# Nanobody variants against a Dialister cupin

The target is a cupin type-2 domain-containing protein from Dialister.

Target sequence: MINTIQEGVVFNLADKVEFKEGGFRPLVIDSNDKAEHVLMAVDAGVLIPDHQAPADLIFQALEGEAVLQVGGIDHPVRKGDFLFMKKGTLHHLQAVTKFKFSMVRIY

Starting nanobody, numbered sequentially along the chain: EVQLVESGGGLVQPGGSLRLSCAASGFNLGDSIMSWVRQAPGKGLEWVAVIVPAIDLIDYVDSVKGRFTISRDNAKKSLYLQMNSLRAEDTAVYYCARSDDYDTDNKLDFDVRGQGTLVTVSS

Modelled complex:
């Protein structure tokens, strides 16, 4: 658990990471042998290129708009949208606006 | 204190192989965006490879794809670059670097870099 989060204290997840102009910024919230929770900030127009899911994962859009491509199929996503994908699924993300999301990887 | 120390450089013939190592201390290597960058004699800095653990992304500059492999061993706190089928154009000082972001347009935006290790590919 990152040191800016306290057990039993309410926080806003998206506030924990800031955008970087022209790029994306990952922040590992917590990780153990069963799960990994990652927060992402992606600048407008930036592409996270194709890669395979390393585990079953839960994607959650937190703010802004992006297109998440999963197995060749485009999904516009915005705040509150969820997507589940299985280990090995090829995917990429194209930010439309400045975009934040989280991932939980389940091992 | 954050430190990066490269090693494994040397003289090798064209077609040969080398494995570079980068010893990391003062931070969690497993969570960090790590890159190899290089500077050929009299040239500017060139990005070579990156590993972004948070999204399991590995990428390379086109000129080294299929020949170089970036990897890491979190237990040994080490980053590696396996270089195969080396060419004269690969002659450079190689640096490992850490970043807190990944910028597709500026892959040389890092906050820590080591001292470098010289790779010379020559007959």
């Amino acid at each position: 658990m990152i040191n800016t989060i306290q057990e039993g204290v309410v926080f806003n997840l998206a506030d924990k990471v800031e955008f970087k102009e022209g790029g994306f910024r990952p922040l590992v919230i917590d990780s153990n042998d069963k799960a990994e929770h990652v927060l992402m900030a992606v600048d407008a127009g930036v592409l996270i290129p194709d890669h395979q899911a390393p585990a079953d994962l839960i994607f959650q859009a937190l703010e802004g708009e992006a297109v998440l491509q999963v197995g060749g199929i485009d999904h516009p996503v915005r705040k509150g949208d969820f997507l589940f994908m299985k280990k090995g699924t090829l995917h990429h993300l194209q930010a439309v606006t400045k975009f934040k999301f989280s991932m939980v990887r389940i091992y | 204190e954050v430190q990066l120390v490269e090693s494994g450089g040397g003289l090798v013939q064209p077609g040969g192989s080398l494995r570079l190592s980068c010893a990391a201390s003062g931070f969690n290597l497993g969570d960090s965006i790590m890159s190899w960058v290089r500077q050929a004699p009299g040239k500017g800095l060139e990005w070579v490879a990156v590993i972004v653990p948070a999204i399991d992304l590995i990428d390379y500059v086109d000129s080294v794809k299929g020949r170089f492999t970036i990897s890491r061993d979190n237990a040994k706190k080490s980053l590696y670059l396996q270089m195969n089928s080396l060419r004269a154009e690969d002659t450079a000082v190689y640096y490992c670097a850490r970043s807190d972001d990944y910028d597709t347009d500026n892959k040389l935006d890092f906050d820590v870099r080591g001292q470098g290790t010289l790779v010379t590919v020559s007959s």

All structures and binding effects here are computed, and none has been measured.

## CDR2 and CDR3 along the target's strands

Trial 1. In the starting design, the first template, binder Pro53 makes a backbone hydrogen bond to target Arg105. What does glutamate in place of Pro53 do?

Prediction: The rank is about the same, so the template stays. Glu53 only grazes Arg105, but neighboring binder residues gain contacts with target Val38, His51 and Met103, which may offset the lost bond.

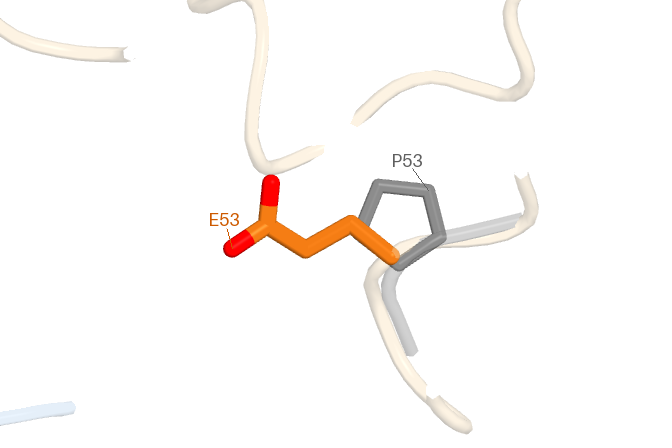
Glutamate in place of Pro53, with the old side chain gray and the new one orange; target residues, blue in other close-ups, are too distant to draw. Dashes in these pictures mark polar contacts in a single prediction; a bond that most other predictions lack is treated as absent in the text.

Trial 2. Binder Tyr102 lies against target Phe24, and their backbones share a hydrogen bond. How does phenylalanine in place of Tyr102 fare?

Prediction: The replacement is predicted to be harmless but is not kept. Both interactions survive, suggesting that the tyrosine hydroxyl adds little.

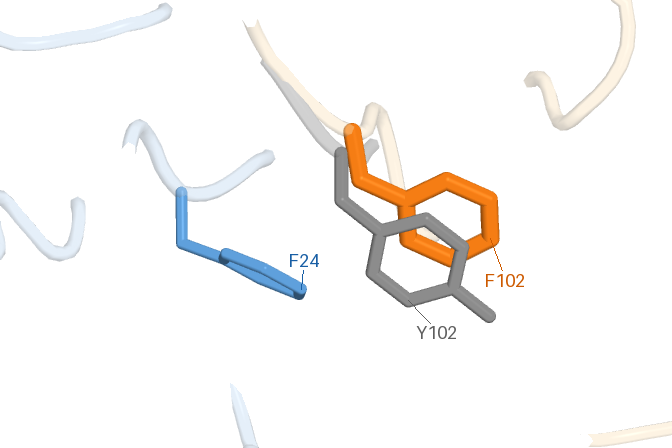
Phenylalanine in place of Tyr102, beside target Phe24.

Trial 3. Binder Ala54 touches target Pro26, and its backbone hydrogen-bonds to target Arg105. What follows from tryptophan in place of Ala54?

Prediction: It ranks worse. Tryptophan cannot be placed reliably, so contacts cannot explain the result, though its double ring may be too bulky here.

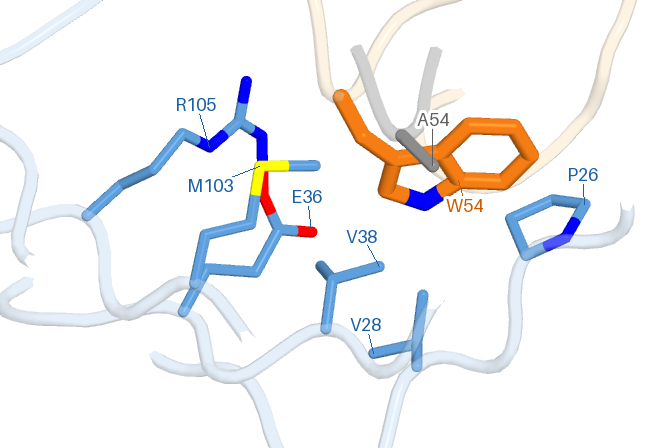
Tryptophan in place of Ala54, with target Pro26, Val38 and Arg105.

## CDR3 beside the target's Lys20 to Phe24 stretch

Trial 4. Binder Asp103 rests against Gly22 and Gly23 in a target loop. What happens with glutamate in place of Asp103?

Prediction: Little changes in rank, and aspartate stays. The longer side chain leaves the glycines for a salt bridge with target Lys20, apparently an even trade.

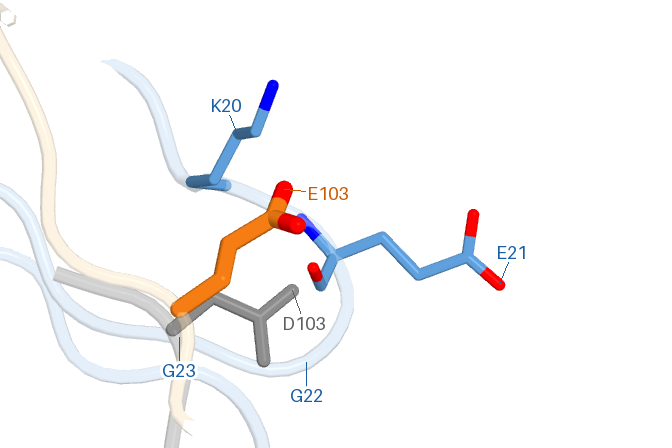
Glutamate in place of Asp103, with target Lys20, Gly22 and Gly23.

Trial 5. Binder Tyr102 meets target Phe24 through packing and a backbone hydrogen bond. Does histidine in place of Tyr102 matter?

Prediction: It ranks level with the template, which stands. The smaller, more polar ring preserves both interactions, so the backbone bond may matter more than side-chain identity.

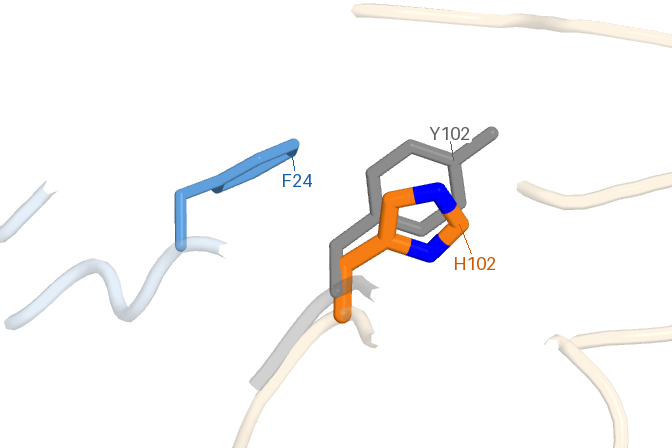
Histidine in place of Tyr102, beside target Phe24.

Trial 6. Binder Asp103 still lies against target Gly22 and Gly23. How does serine in place of Asp103 compare?

Prediction: It ranks better, and Ser103 enters the template. Serine hydrogen-bonds to the backbone of Gly22. Glycines leave the backbone exposed, and a side chain able to donate a hydrogen bond probably suits this loop better than a carboxylate.

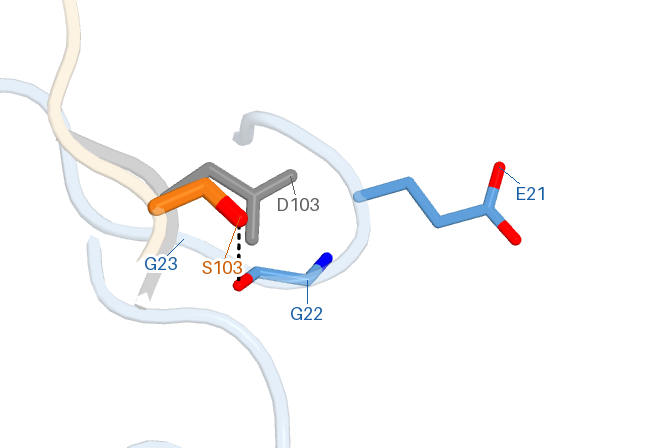
Serine in place of Asp103, with target Glu21, Gly22 and Gly23.

Trial 7. Binder Ser103 now bonds to the backbone of target Gly22. What does arginine in place of Ser103 do?

Prediction: The effect is about neutral, and serine stays. Arginine bonds to the backbone of target Glu21 instead, plausibly filling the same role. Binder Asp100 gains a salt bridge to target Lys20, while binder Asp101 loses one to target Arg25.

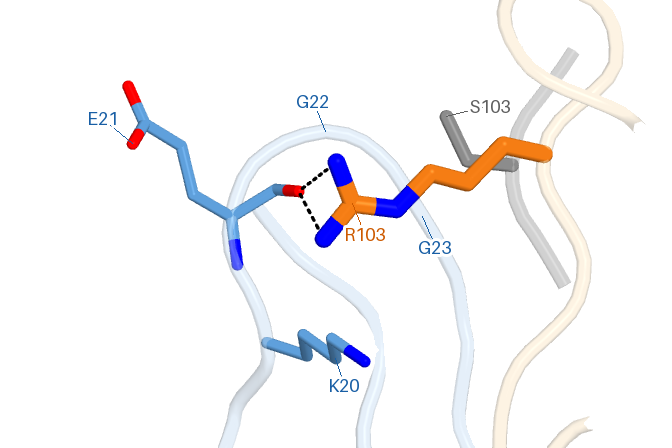
Arginine in place of Ser103, with target Glu21 and Gly22.

## CDR2 and the hydrophobic surface

Trial 8. Binder Ile55 nestles among target Phe24, Ile48 and His51. How does leucine in place of Ile55 fare?

Prediction: It is expected to hurt binding. Leucine trades His51 for target Met40, and binder Val52 loses Phe24. Despite new contacts elsewhere, the binder's Asp100 salt bridge to target Arg25 and its Ser103 hydrogen bond also go. The different branching may unsettle the fit.

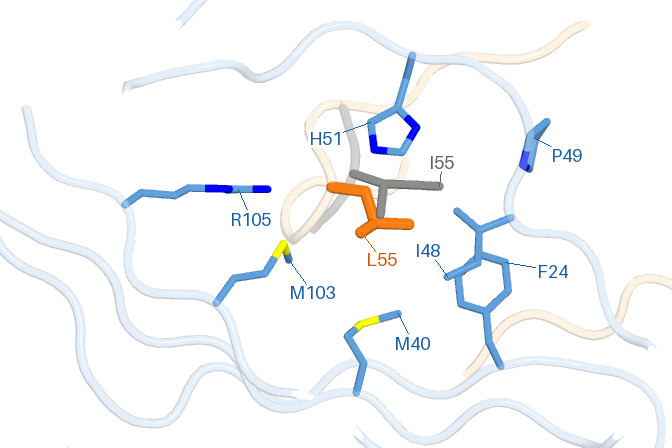
Leucine in place of Ile55, with target Phe24, Met40, Ile48 and His51.

Trial 9. Binder Ala54 contacts target Pro26 and bonds through its backbone to target Arg105. What about valine in place of Ala54?

Prediction: Valine is predicted to boost binding and joins the template. It keeps both interactions and also reaches target Val38, probably filling a small hydrophobic space that alanine leaves empty.

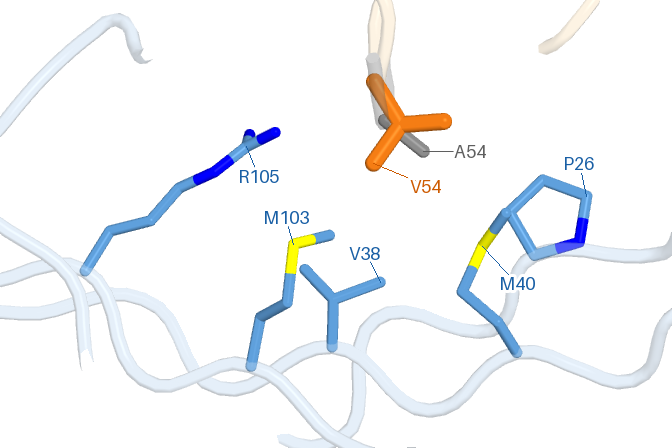
Valine in place of Ala54, with target Pro26, Val38 and Arg105.

Trial 10. Binder Leu57 has no consistent target partner in this template. What does methionine in place of Leu57 change?

Prediction: The rank hardly moves, so leucine remains. Methionine merely brushes target Pro49, suggesting a position on the rim of the interface.

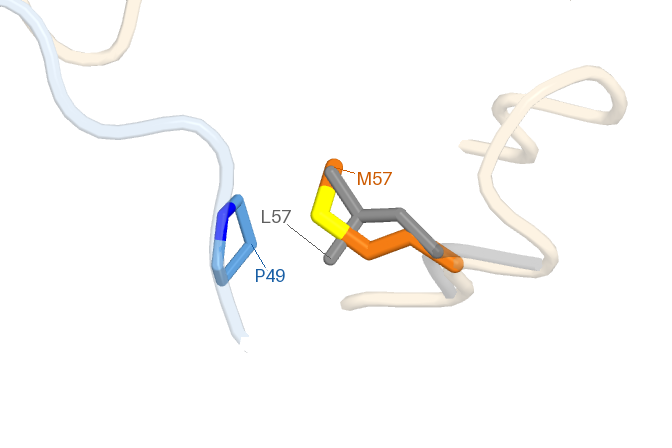
Methionine in place of Leu57, near target Pro49.

## CDR3 around target Gly22 and Arg25

Trial 11. Binder Ser103 hydrogen-bonds to the backbone of target Gly22. What comes of tryptophan in place of Ser103?

Prediction: The result is a predicted loss. Trp103 leans on target Phe24 and forms a backbone bond with it, but the nanobody shifts. Although other contacts form, binder Asp31, Ile33 and Val52 lose target Val28, Pro26 and Phe24, respectively. The large ring seems to fit only by displacing the binder.

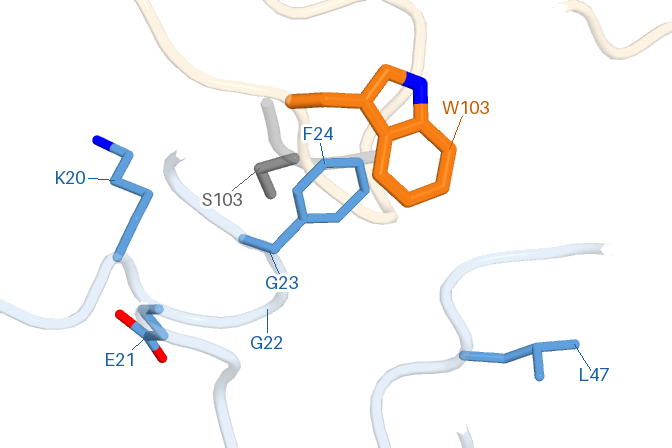
Tryptophan in place of Ser103, with target Gly22 and Phe24.

Trial 12. Binder Asp100 forms a salt bridge with target Arg25. How does arginine in place of Asp100 compare?

Prediction: The variant ranks worse. The bridge disappears, and Arg100 only skims target Arg25 and Pro26. Reversing the charge likely turns attraction into repulsion.

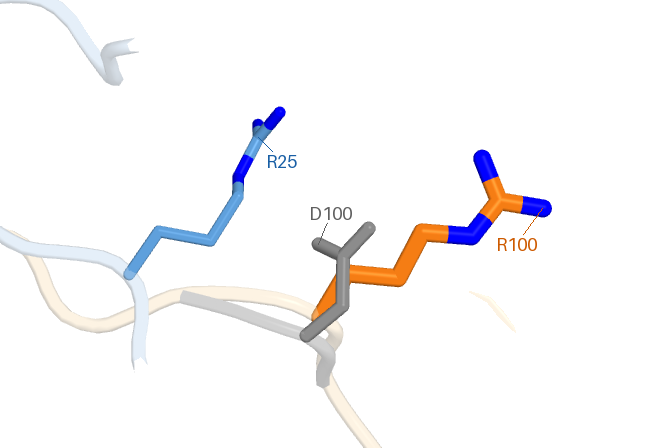
Arginine in place of Asp100, beside target Arg25.

Trial 13. Binder Asp101 touches target Lys20 and Arg25, forming a salt bridge with the latter. What does glycine in place of Asp101 do?

Prediction: It brings a predicted gain, and the template takes Gly101. Only faint contacts remain, with target Lys20, Phe24, Arg25 and Pro26, and they do not explain the result. Glycine may relieve crowding or let CDR3 bend more favorably.

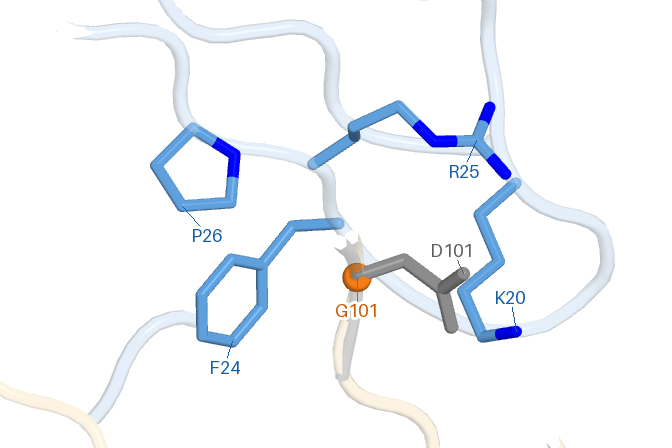
Glycine in place of Asp101, with target Lys20, Phe24, Arg25 and Pro26.

## Packing around target Phe24 and Pro26

Trial 14. Binder Ile55 now contacts target Phe24, Ile48, Pro49 and His51. How does leucine in place of Ile55 fare in this template?

Prediction: Again it ranks worse. Leucine loses Pro49 and keeps the rest, while binder Asp100 gains a salt bridge to target Lys20. A loss in both backgrounds suggests that this surface prefers the shape of isoleucine.

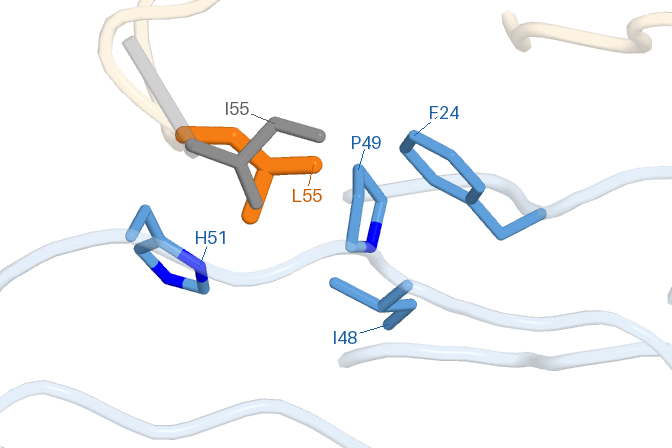
Leucine in place of Ile55, with target Phe24, Ile48, Pro49 and His51.

Trial 15. Binder Tyr102 retains its packing and backbone bond with target Phe24. What happens with leucine in place of Tyr102?

Prediction: No real change in binding is expected, and tyrosine stays. Leucine preserves both interactions, although CDR2 loses touch with target Met40 and Pro49. An aromatic ring appears unnecessary here.

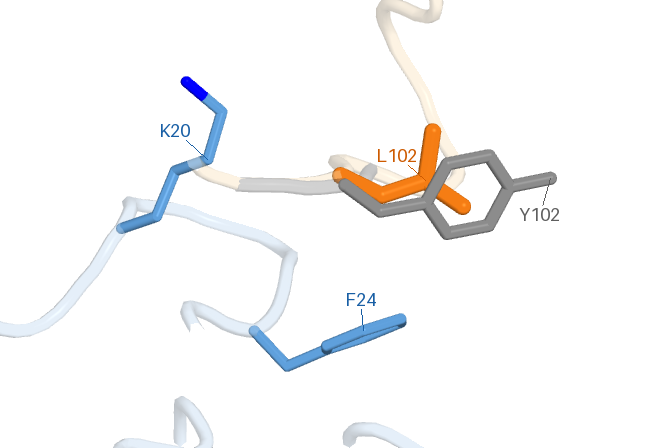
Leucine in place of Tyr102, with target Lys20 and Phe24.

Trial 16. Binder Val54 sits against target Pro26 and Met40, its backbone bonded to target Arg105. What does phenylalanine in place of Val54 do?

Prediction: It is predicted to diminish binding. The bond and the Pro26 contact persist, but the residue leaves Met40 and meets target Val28 and Arg105. Together with the tryptophan result, this suggests a space too small for aromatic rings.

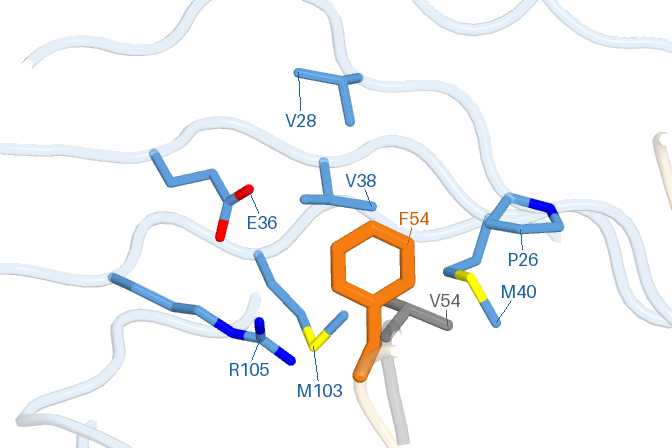
Phenylalanine in place of Val54, with target Pro26, Val28, Met40 and Arg105.

## CDR3 facing target Lys20 and Arg25

Trial 17. Binder Gly101 makes only glancing contact with target Lys20, Phe24, Arg25 and Pro26. How does glutamine in place of Gly101 compare?

Prediction: The replacement is predicted to be harmful. Glutamine settles against Lys20 and Arg25, while binder Val54 loses target Met40. Since neutral glutamine and charged aspartate both trail glycine, small size or backbone freedom probably matters more than charge.

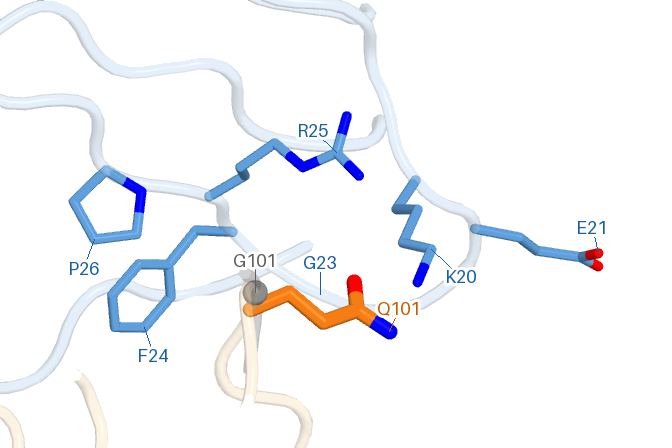
Glutamine in place of Gly101, with target Lys20 and Arg25.

Trial 18. Binder Asp109 forms a salt bridge with target Lys20. What follows from tyrosine in place of Asp109?

Prediction: The predicted loss is large, and aspartate stays. Tyrosine still touches Lys20 but cannot pair with its charge, which points to the salt bridge as an important anchor.

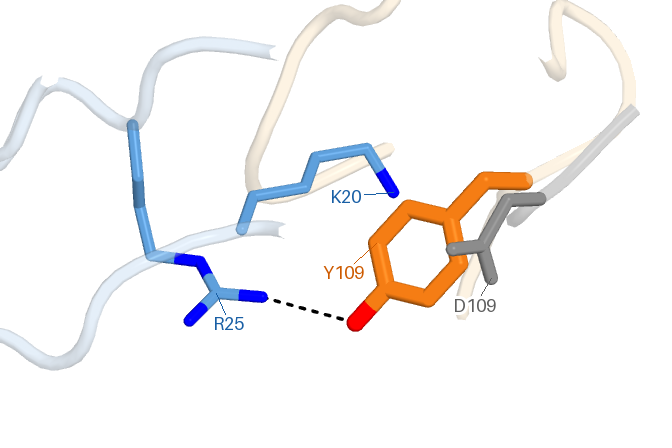
Tyrosine in place of Asp109, with target Lys20 and Arg25.

## The whole interface

The best design carries Val54, Gly101 and Ser103. It ranks far better than the start, and its interface is predicted with moderate confidence.

Final sequence: EVQLVESGGGLVQPGGSLRLSCAASGFNLGDSIMSWVRQAPGKGLEWVAVIVPVIDLIDYVDSVKGRFTISRDNAKKSLYLQMNSLRAEDTAVYYCARSDGYSTDNKLDFDVRGQGTLVTVSS

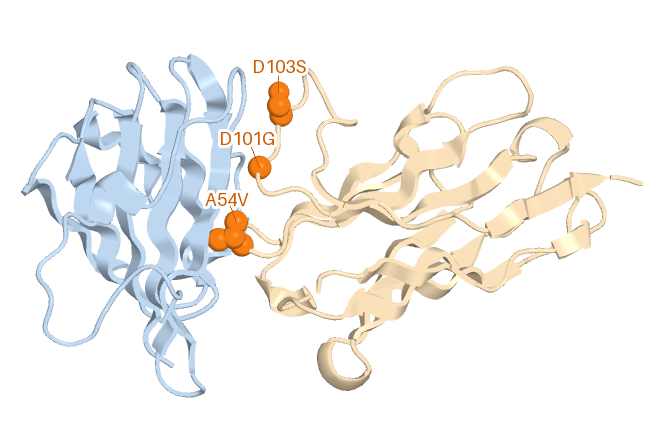
The final complex, with the target pale blue, the binder pale orange and the side chains that differ from the start as orange spheres.

On the target's hydrophobic strands, the predictions favor compact, beta-branched side chains in CDR2: valine at 54 against target Pro26 and Met40, and isoleucine at 55 among target Phe24, Ile48 and His51.

In CDR3 they favor aspartates at 100 and 109, paired with target Arg25 and Lys20, along with glycine at 101 and a hydrogen-bond donor such as serine at 103 to meet the target loop's backbone. Binder position 102 keeps its backbone bond to target Phe24 with every side chain tried, and positions 53 and 57 tolerate their replacements.

The predictions disfavor aromatic rings at binder position 54, leucine at 55, aspartate or glutamine at 101, tryptophan at 103, a positive charge at 100 and, most strongly, giving up the acid at 109 for tyrosine.